The target is a bacterial CENP-V/GFA domain-containing protein.

Target sequence: MRTGKIIDIHCRCGYKLFRYFKAGKGRLLKCLISRLTDDFVGLTGAETFSRPMCPQCGKELGIIMMIHGEPALKLNQGTIESIRL

Starting nanobody, numbered sequentially along the chain: EVQLVESGGGVVQPGRSLRLSCAASGFTLSIPIMHWVRQAPGKGLEWIGNIYLNGKTNYNPSLKSLVTISRDDSTNTLYLQMNSLRAEDTAIYYCARGPLYKGTPNYYAYFDYWGKGTLVTVSS

Predicted complex (target, then binder):
């Protein structure tokens, strides 16, 4: 049985970056690309070690890395606001 | 349906200025990052610069002193101002929409919409 919530991830400038299925509790530090339900940045095709930029303000959102064999965005906590419903 | 249509190309004399336009339709002003790219005869693609939704710009360092990118959200139009044109600026100029990744070369392979291009010929 899978439980979790769809949450919106925003840049601190206000731009909605993506929607994410958050399966666990706790602070969101990394987002598995496979769990994105909507992508307003272009994260899905990004190569490992890419540094995606916010489309609105141009601040760096984080870095793409492999976690347990899957691509993930390691969030730049200074740029993003996790969990907006 | 998303469309990008460049215009303003043509034959210009060296040393002159030219403003290119890119009319966007089929989407709202909440469009992602917009770019200008060019391709000189027999050469690969060369990224000119981008503009974010808030108007902030980045430029190819080799072109930074010669170009200015702007946008007019009321008309959904992107502009490229080019100054002091030289023969080596002869190229097909494209506008495109797509993501930006810091430190990643040739990321224009990830752009999802391209215009058909407008030819600029700098010649006496």
């Amino acid at each position: 049985m899978r439980t979790g919530k769809i949450i919106d991830i925003h840049c601190r400038c206000g731009y909605k970056l993506f929607r994410y299925f958050k399966a666990g509790k706790g602070r969101l530090l990394k987002c598995l690309i496979s769990r994105l339900t909507d992508d307003f940045v272009g994260l899905t095709g990004a190569e490992t070690f890419s540094r995606p930029m916010c489309p609105q303000c141009g601040k760096e959102l984080g870095i793409i890395m492999m976690i347990h064999g899957e691509p993930a965005l390691k969030l730049n906590q200074g740029t993003i606001e996790s969990i907006r419903l | 349906e998303v469309q990008l249509v460049e215009s303003g190309g043509g034959v210009v004399q060296p040393g002159r200025s030219l403003r290119l336009s890119c009319a966007a339709s089929g989407f709202t002003l909440s469009i992602p990052i917009m770019h200008w790219v060019r391709q000189a005869p027999g050469k690969g693609l060369e990224w000119i610069g981008n503009i974010y939704l808030n108007g902030k710009t980045n430029y190819n360092p080799s072109l930074k002193s010669l170009v200015t990118i702007s946008r007019d959200d009321s008309t959904n139009t992107l502009y490229l101002q080019m100054n002091s044109l030289r023969a080596e600026d002869t190229a097909i100029y494209y506008c495109a929409r797509g993501p930006l990744y810091k430190g990643t070369p040739n990321y224009y392979a990830y752009f999802d919409y391209w215009g058909k291009g407008t030819l600029v010929t700098v010649s006496s």

Every structure and binding outcome here is a computed prediction, and nothing has been measured.

The first variant combines Y52I and Y101S, and it is predicted to be a far looser binder than the parent sequence, meaning the best design so far. Binder Y52 in CDR2 normally rests against target M53, P55 and G58. Binder Y101 in CDR3 covers target A46, S50, R51 and P52 and hydrogen-bonds to the backbone of G42. The variant has no reliable pose, but removing both rings probably costs much of that packing.

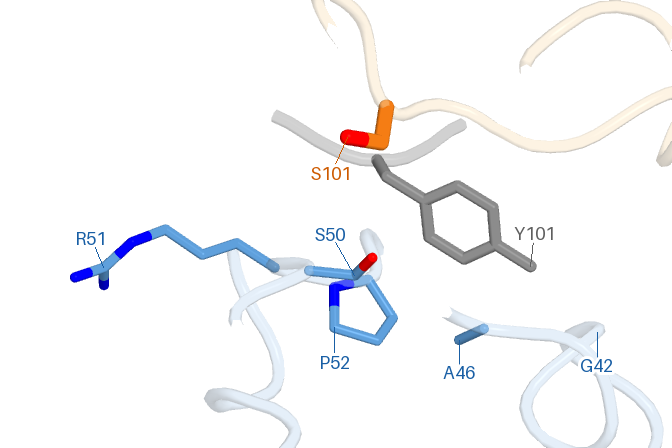
Y101S overlaid on the parent pose, with the old side chain gray, the new one orange, and target G42, A46, S50, R51 and P52 blue. These views use one predicted model apiece and draw its polar contacts as dashes; only those that persist from model to model count as bonds in the text.

For Y52R with P99G, the prediction is severely impaired binding. Arginine puts a flexible, charged group where a ring meets a mostly nonpolar patch. Glycine gives up the contact of binder P99 with target G42 and may loosen CDR3. Either could be responsible, and the parent sequence stays.

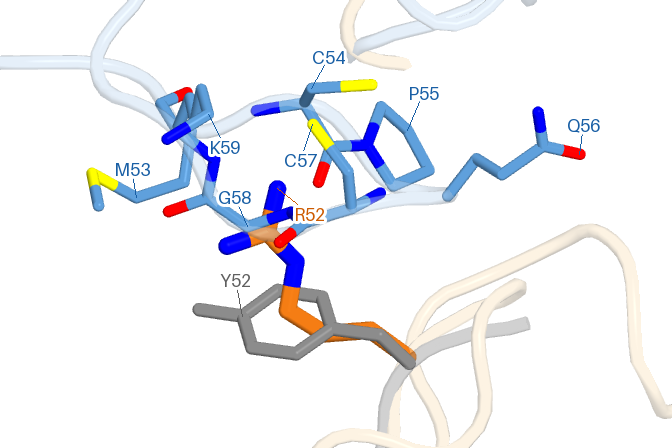
Y52R overlaid on the parent pose, beside target M53 through K59.

Introducing I33T and P99H lowers the predicted affinity. Binder I33 in CDR1 leans on target P55, and threonine offers that proline less hydrocarbon surface. Histidine may also fit poorly against target G42, though the pose is too uncertain to tell.

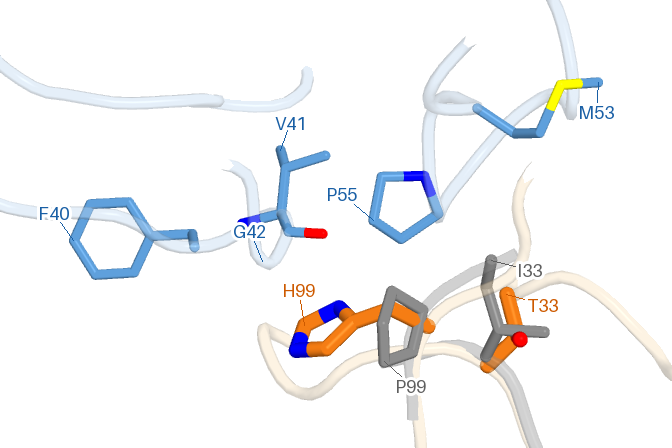
I33T and P99H with target F40, V41, G42, M53 and P55.

Next come Y52I and N54R, giving a binder modelled as looser than the parent sequence. Binder N54 in CDR2 sits against target Q56 and hydrogen-bonds to its backbone through both main chain and side chain. A long arginine is unlikely to reproduce that geometry, but its effect cannot be separated from losing the ring at binder position 52.

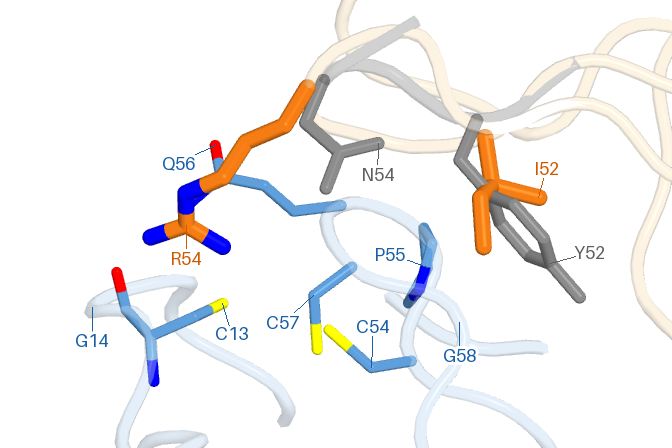
Y52I and N54R overlaid on the parent pose, near target C13, G14 and C54 through G58.

The computed result for Y52L with Y101F is much weaker binding. Both mutations keep a hydrophobic side chain, but leucine lacks a flat face to lay over target P55 and G58, and phenylalanine lacks the hydroxyl that reaches target G42. This pair alone does not show which loss matters.

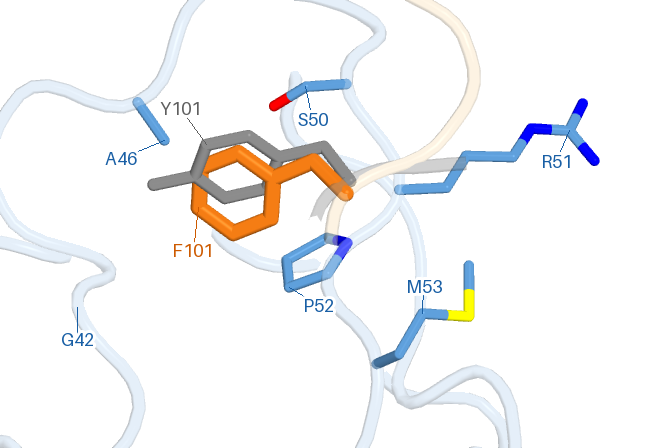
Y101F among target G42, A46 and S50 through M53.

Putting L100E and K102M into CDR3 sharply reduces the expected affinity. In the parent sequence, these two positions make backbone hydrogen bonds to target M53 and R51, respectively, and pack against the same residues. The new side chains could in principle leave those bonds intact, but a charged glutamate is plausibly a poor neighbour for the target's methionine.

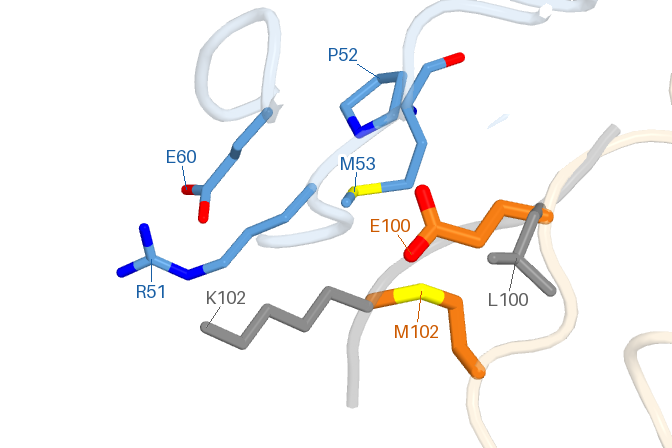
L100E and K102M overlaid on the parent pose, with target R51, P52, M53 and E60.

With L100I and T104R, the resulting binder is predicted to hold the target far more loosely. Isoleucine branches next to the backbone, which could disturb the pairing with target M53. Binder T104 only grazes target S50, and arginine adds considerable bulk there. No dependable pose is available to check either idea.

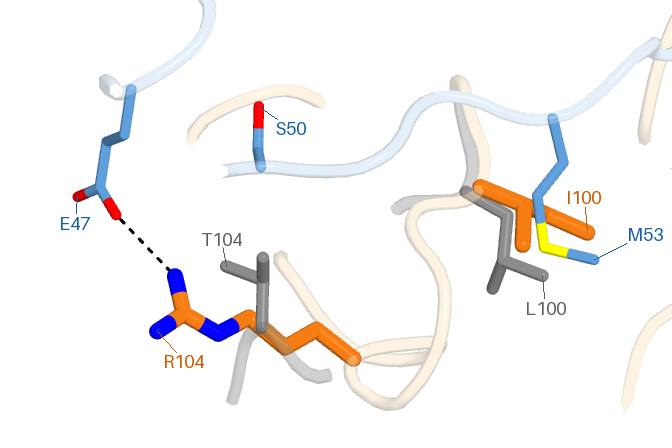
L100I and T104R with target E47, S50 and M53.

For P105S alone, the model gives impaired binding. Binder P105 has no consistent contact with the target and the serine variant cannot be placed reliably, so contacts do not explain this. Proline may help shape CDR3 in this particular sequence.

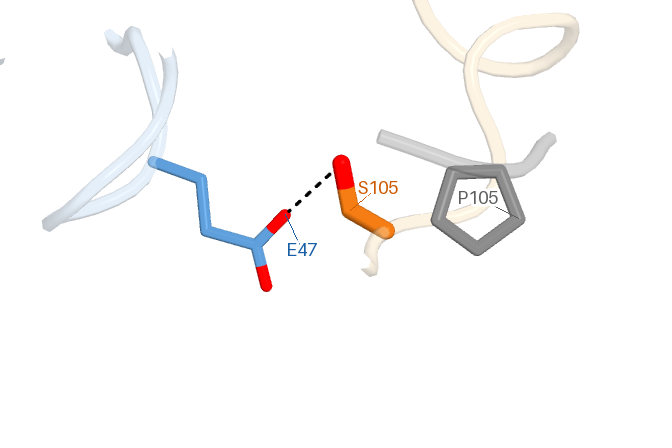
P105S and target E47.

Introducing N54W greatly decreases the predicted affinity. As a single mutation, it points directly at binder position 54. The compact amide that bonds to the backbone of target Q56 becomes a bulky indole, which probably cannot sit as close to the target loop.

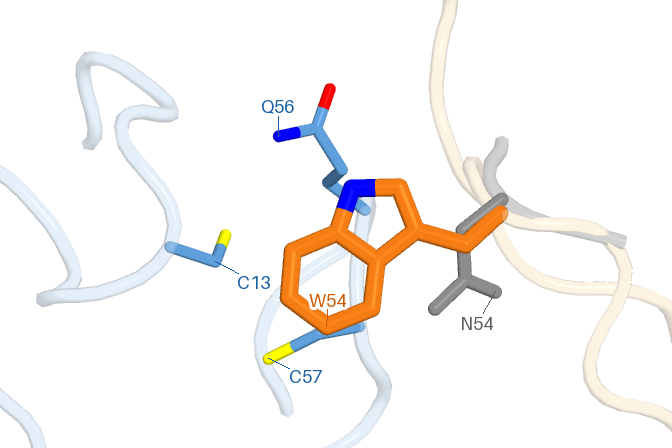
N54W overlaid on the parent pose, beside target C13, Q56 and C57.

The next variant carries L53I and K102R, and it is computed to be a much looser binder. Binder L53 touches target Y15, P55 and Q56 and makes a backbone hydrogen bond to P55, while binder K102 pairs with the backbone of target R51. Both swaps are chemically conservative, but a change of shape may be enough to upset such close main-chain contacts.

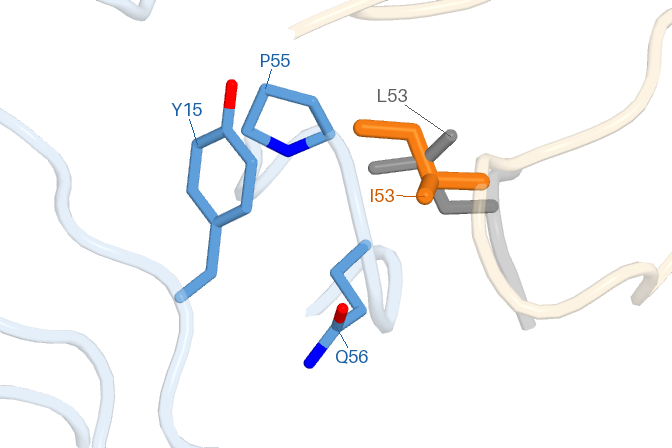
L53I with target Y15, P55 and Q56.

The prediction for N54F is strongly impaired binding, so the starting design remains the parent sequence. Like tryptophan, phenylalanine removes the amide that bonds to target Q56 and leaves the pose unresolved. Together, the two variants suggest that this position suits a small polar residue better than a ring.

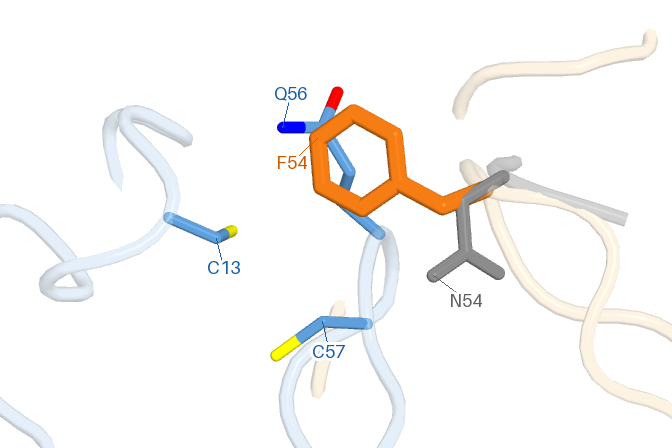
N54F overlaid on the parent pose, beside target C13, Q56 and C57.

Making the Y52F mutation increases the predicted affinity, and this variant becomes the parent sequence. The ring still lies on target P55 and G58, although its contact with target M53 disappears, as does that of binder P99 with target G42. Lost contacts do not explain a gain. They do suggest that those contacts are dispensable, along with the hydroxyl, as long as the ring stays.

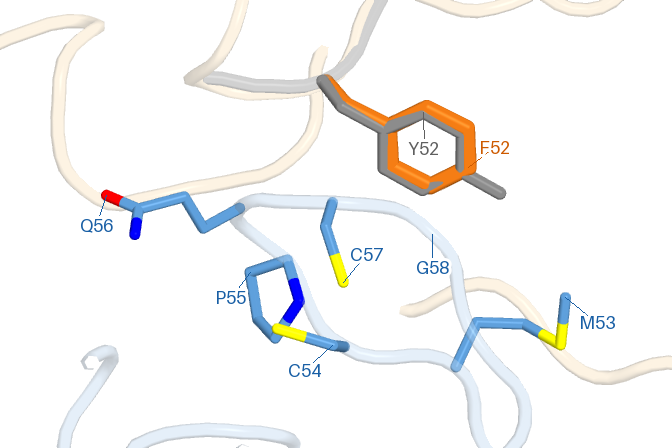
Y52F beside target M53 through G58.

L53G and Y101F are evaluated together on that background, and the result is a far tighter predicted binder, so both are carried forward. Binder G53 gives up leucine's packing on target Y15, P55 and Q56, but now makes backbone hydrogen bonds to Q56 as well as P55. Glycine's small size and flexibility may let CDR2 settle against the target backbone.

Binder F101 loses the hydrogen bond to target G42 while staying on A46, S50, R51 and P52. Neither mutation is isolated, so neither gets sole credit. Still, Y101F is evidently tolerated here, which makes Y52L the likelier problem in their earlier pairing.

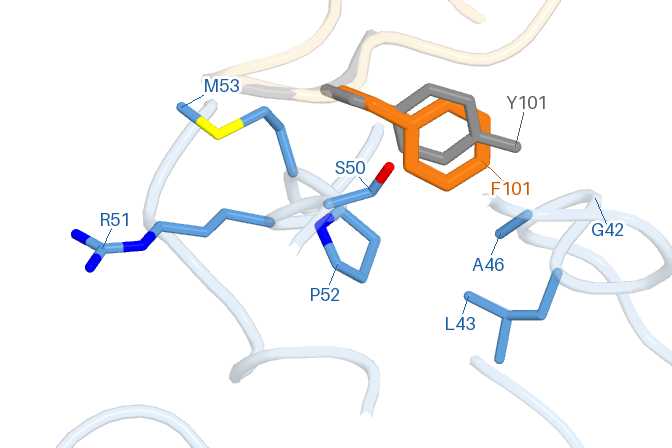
Y101F among target G42, L43, A46 and S50 through M53.

For I33N, the modelled outcome is much poorer binding, and the mutation is dropped. Isoleucine sits firmly against target P55, whereas asparagine hardly reaches it. The likely lesson is that this proline ring needs a nonpolar partner from CDR1, which also fits the earlier variant containing I33T.

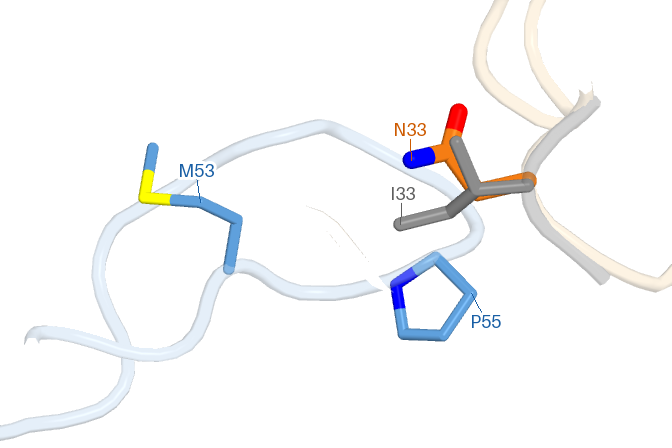
I33N with target M53 and P55.

Introducing F52Y and P105S raises the expected affinity, and the pair enters the parent sequence. The restored tyrosine covers target P55 and G58 just as phenylalanine does. Binder S105 hydrogen-bonds to target E47 through both backbone and side chain, where proline has no lasting contact. Binder T104 also gains a bond to that glutamate, and binder F101 picks up target L43.

Serine has a backbone NH and a hydroxyl to offer a carboxylate, and proline has neither. However, P105S alone weakens predicted binding in the starting design, which also has Y52. Its value therefore seems to depend on L53G, Y101F or both being present.

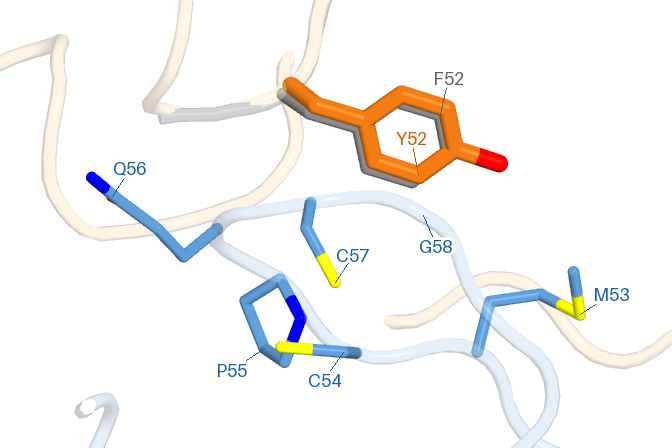
F52Y beside target M53 through G58.

The variant with N54I and K102W is predicted to bind far more loosely than the parent sequence and is not kept. Before mutation, binder N54 packs against target Q56 and shares a backbone hydrogen bond with it, while binder K102 bonds to the backbone of target R51 and lies against M53. Branching at one site or bulk at the other could disrupt these pairings, although no trustworthy pose shows how.

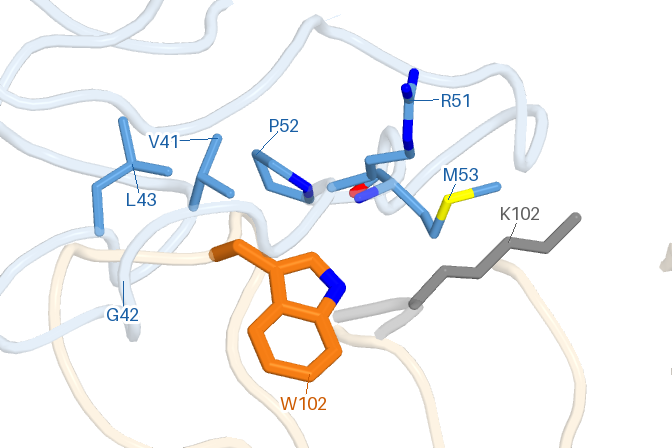
K102W overlaid on the parent pose, with target V41 through L43 and R51 through M53.

The computed result for G53R with T104S is weaker binding, so the parent sequence stands. Binder R53 packs against target Q56 but loses the backbone hydrogen bond to it, keeping only the one to P55. Binder S104 merely brushes target E47 and S50, without threonine's hydrogen bond to the glutamate. Either missing bond could account for the drop.

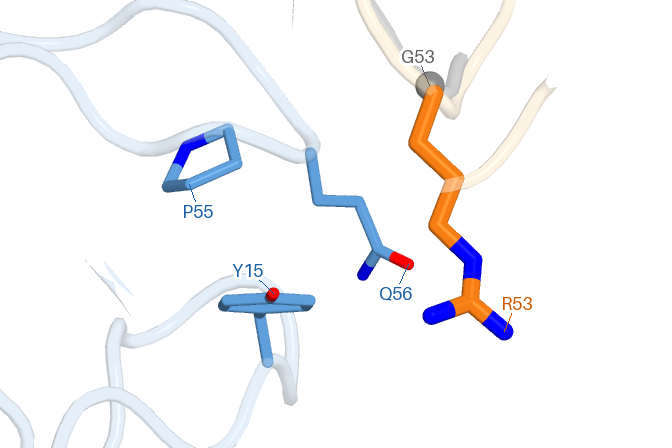
G53R with target Y15, P55 and Q56.

The best design overall carries L53G, Y101F and P105S, with position 52 back at tyrosine. It is predicted to bind far better than the starting nanobody, and its interface is modelled with confidence.

Final sequence: EVQLVESGGGVVQPGRSLRLSCAASGFTLSIPIMHWVRQAPGKGLEWIGNIYGNGKTNYNPSLKSLVTISRDDSTNTLYLQMNSLRAEDTAIYYCARGPLFKGTSNYYAYFDYWGKGTLVTVSS

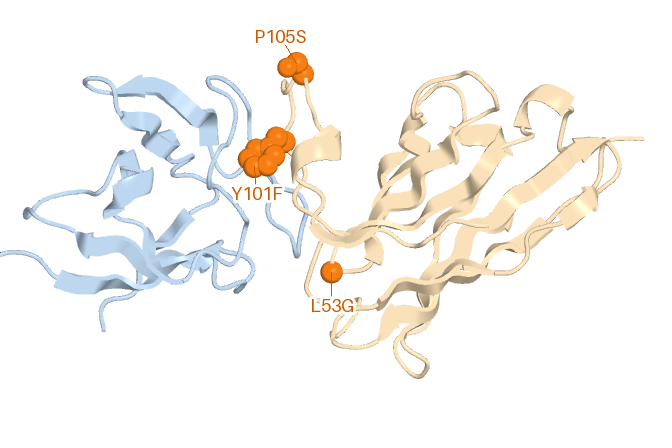
The final complex, with the target pale blue, the binder pale orange and the side chains that differ from the start as orange spheres.

The predictions favor a binder that pairs its backbone with the target's loops. In CDR2, G53 and N54 bond to the target's P55 and Q56 segment, and in CDR3, L100 and K102 bond to target M53 and R51. The preferred residues are compact at binder positions 53 and 54, with leucine at 100 and lysine at 102 both lying against target M53.

Around those bonds, the models favor a nonpolar side chain at binder position 33 and an aromatic ring at 52, either tyrosine or phenylalanine, to cover target P55. Another ring at binder position 101 spans target L43, A46, S50 and P52 and needs no hydroxyl. Target E47 is best served by hydrogen-bond donors, here binder T104 and S105, though the serine appears useful only in the right background. Binder Y110 adds bonds to the backbone of target G45 and E47, and the backbone of binder I31 bonds to target Y15, but neither position is varied.

The clearest things to avoid in the binder, according to the predictions, are large aromatics at 54 and a polar residue such as asparagine at 33. Removing the ring at 52 or 101, placing isoleucine or arginine at 53, and replacing P99, L100, K102 or T104 also look unfavorable, although that evidence comes only from paired mutations.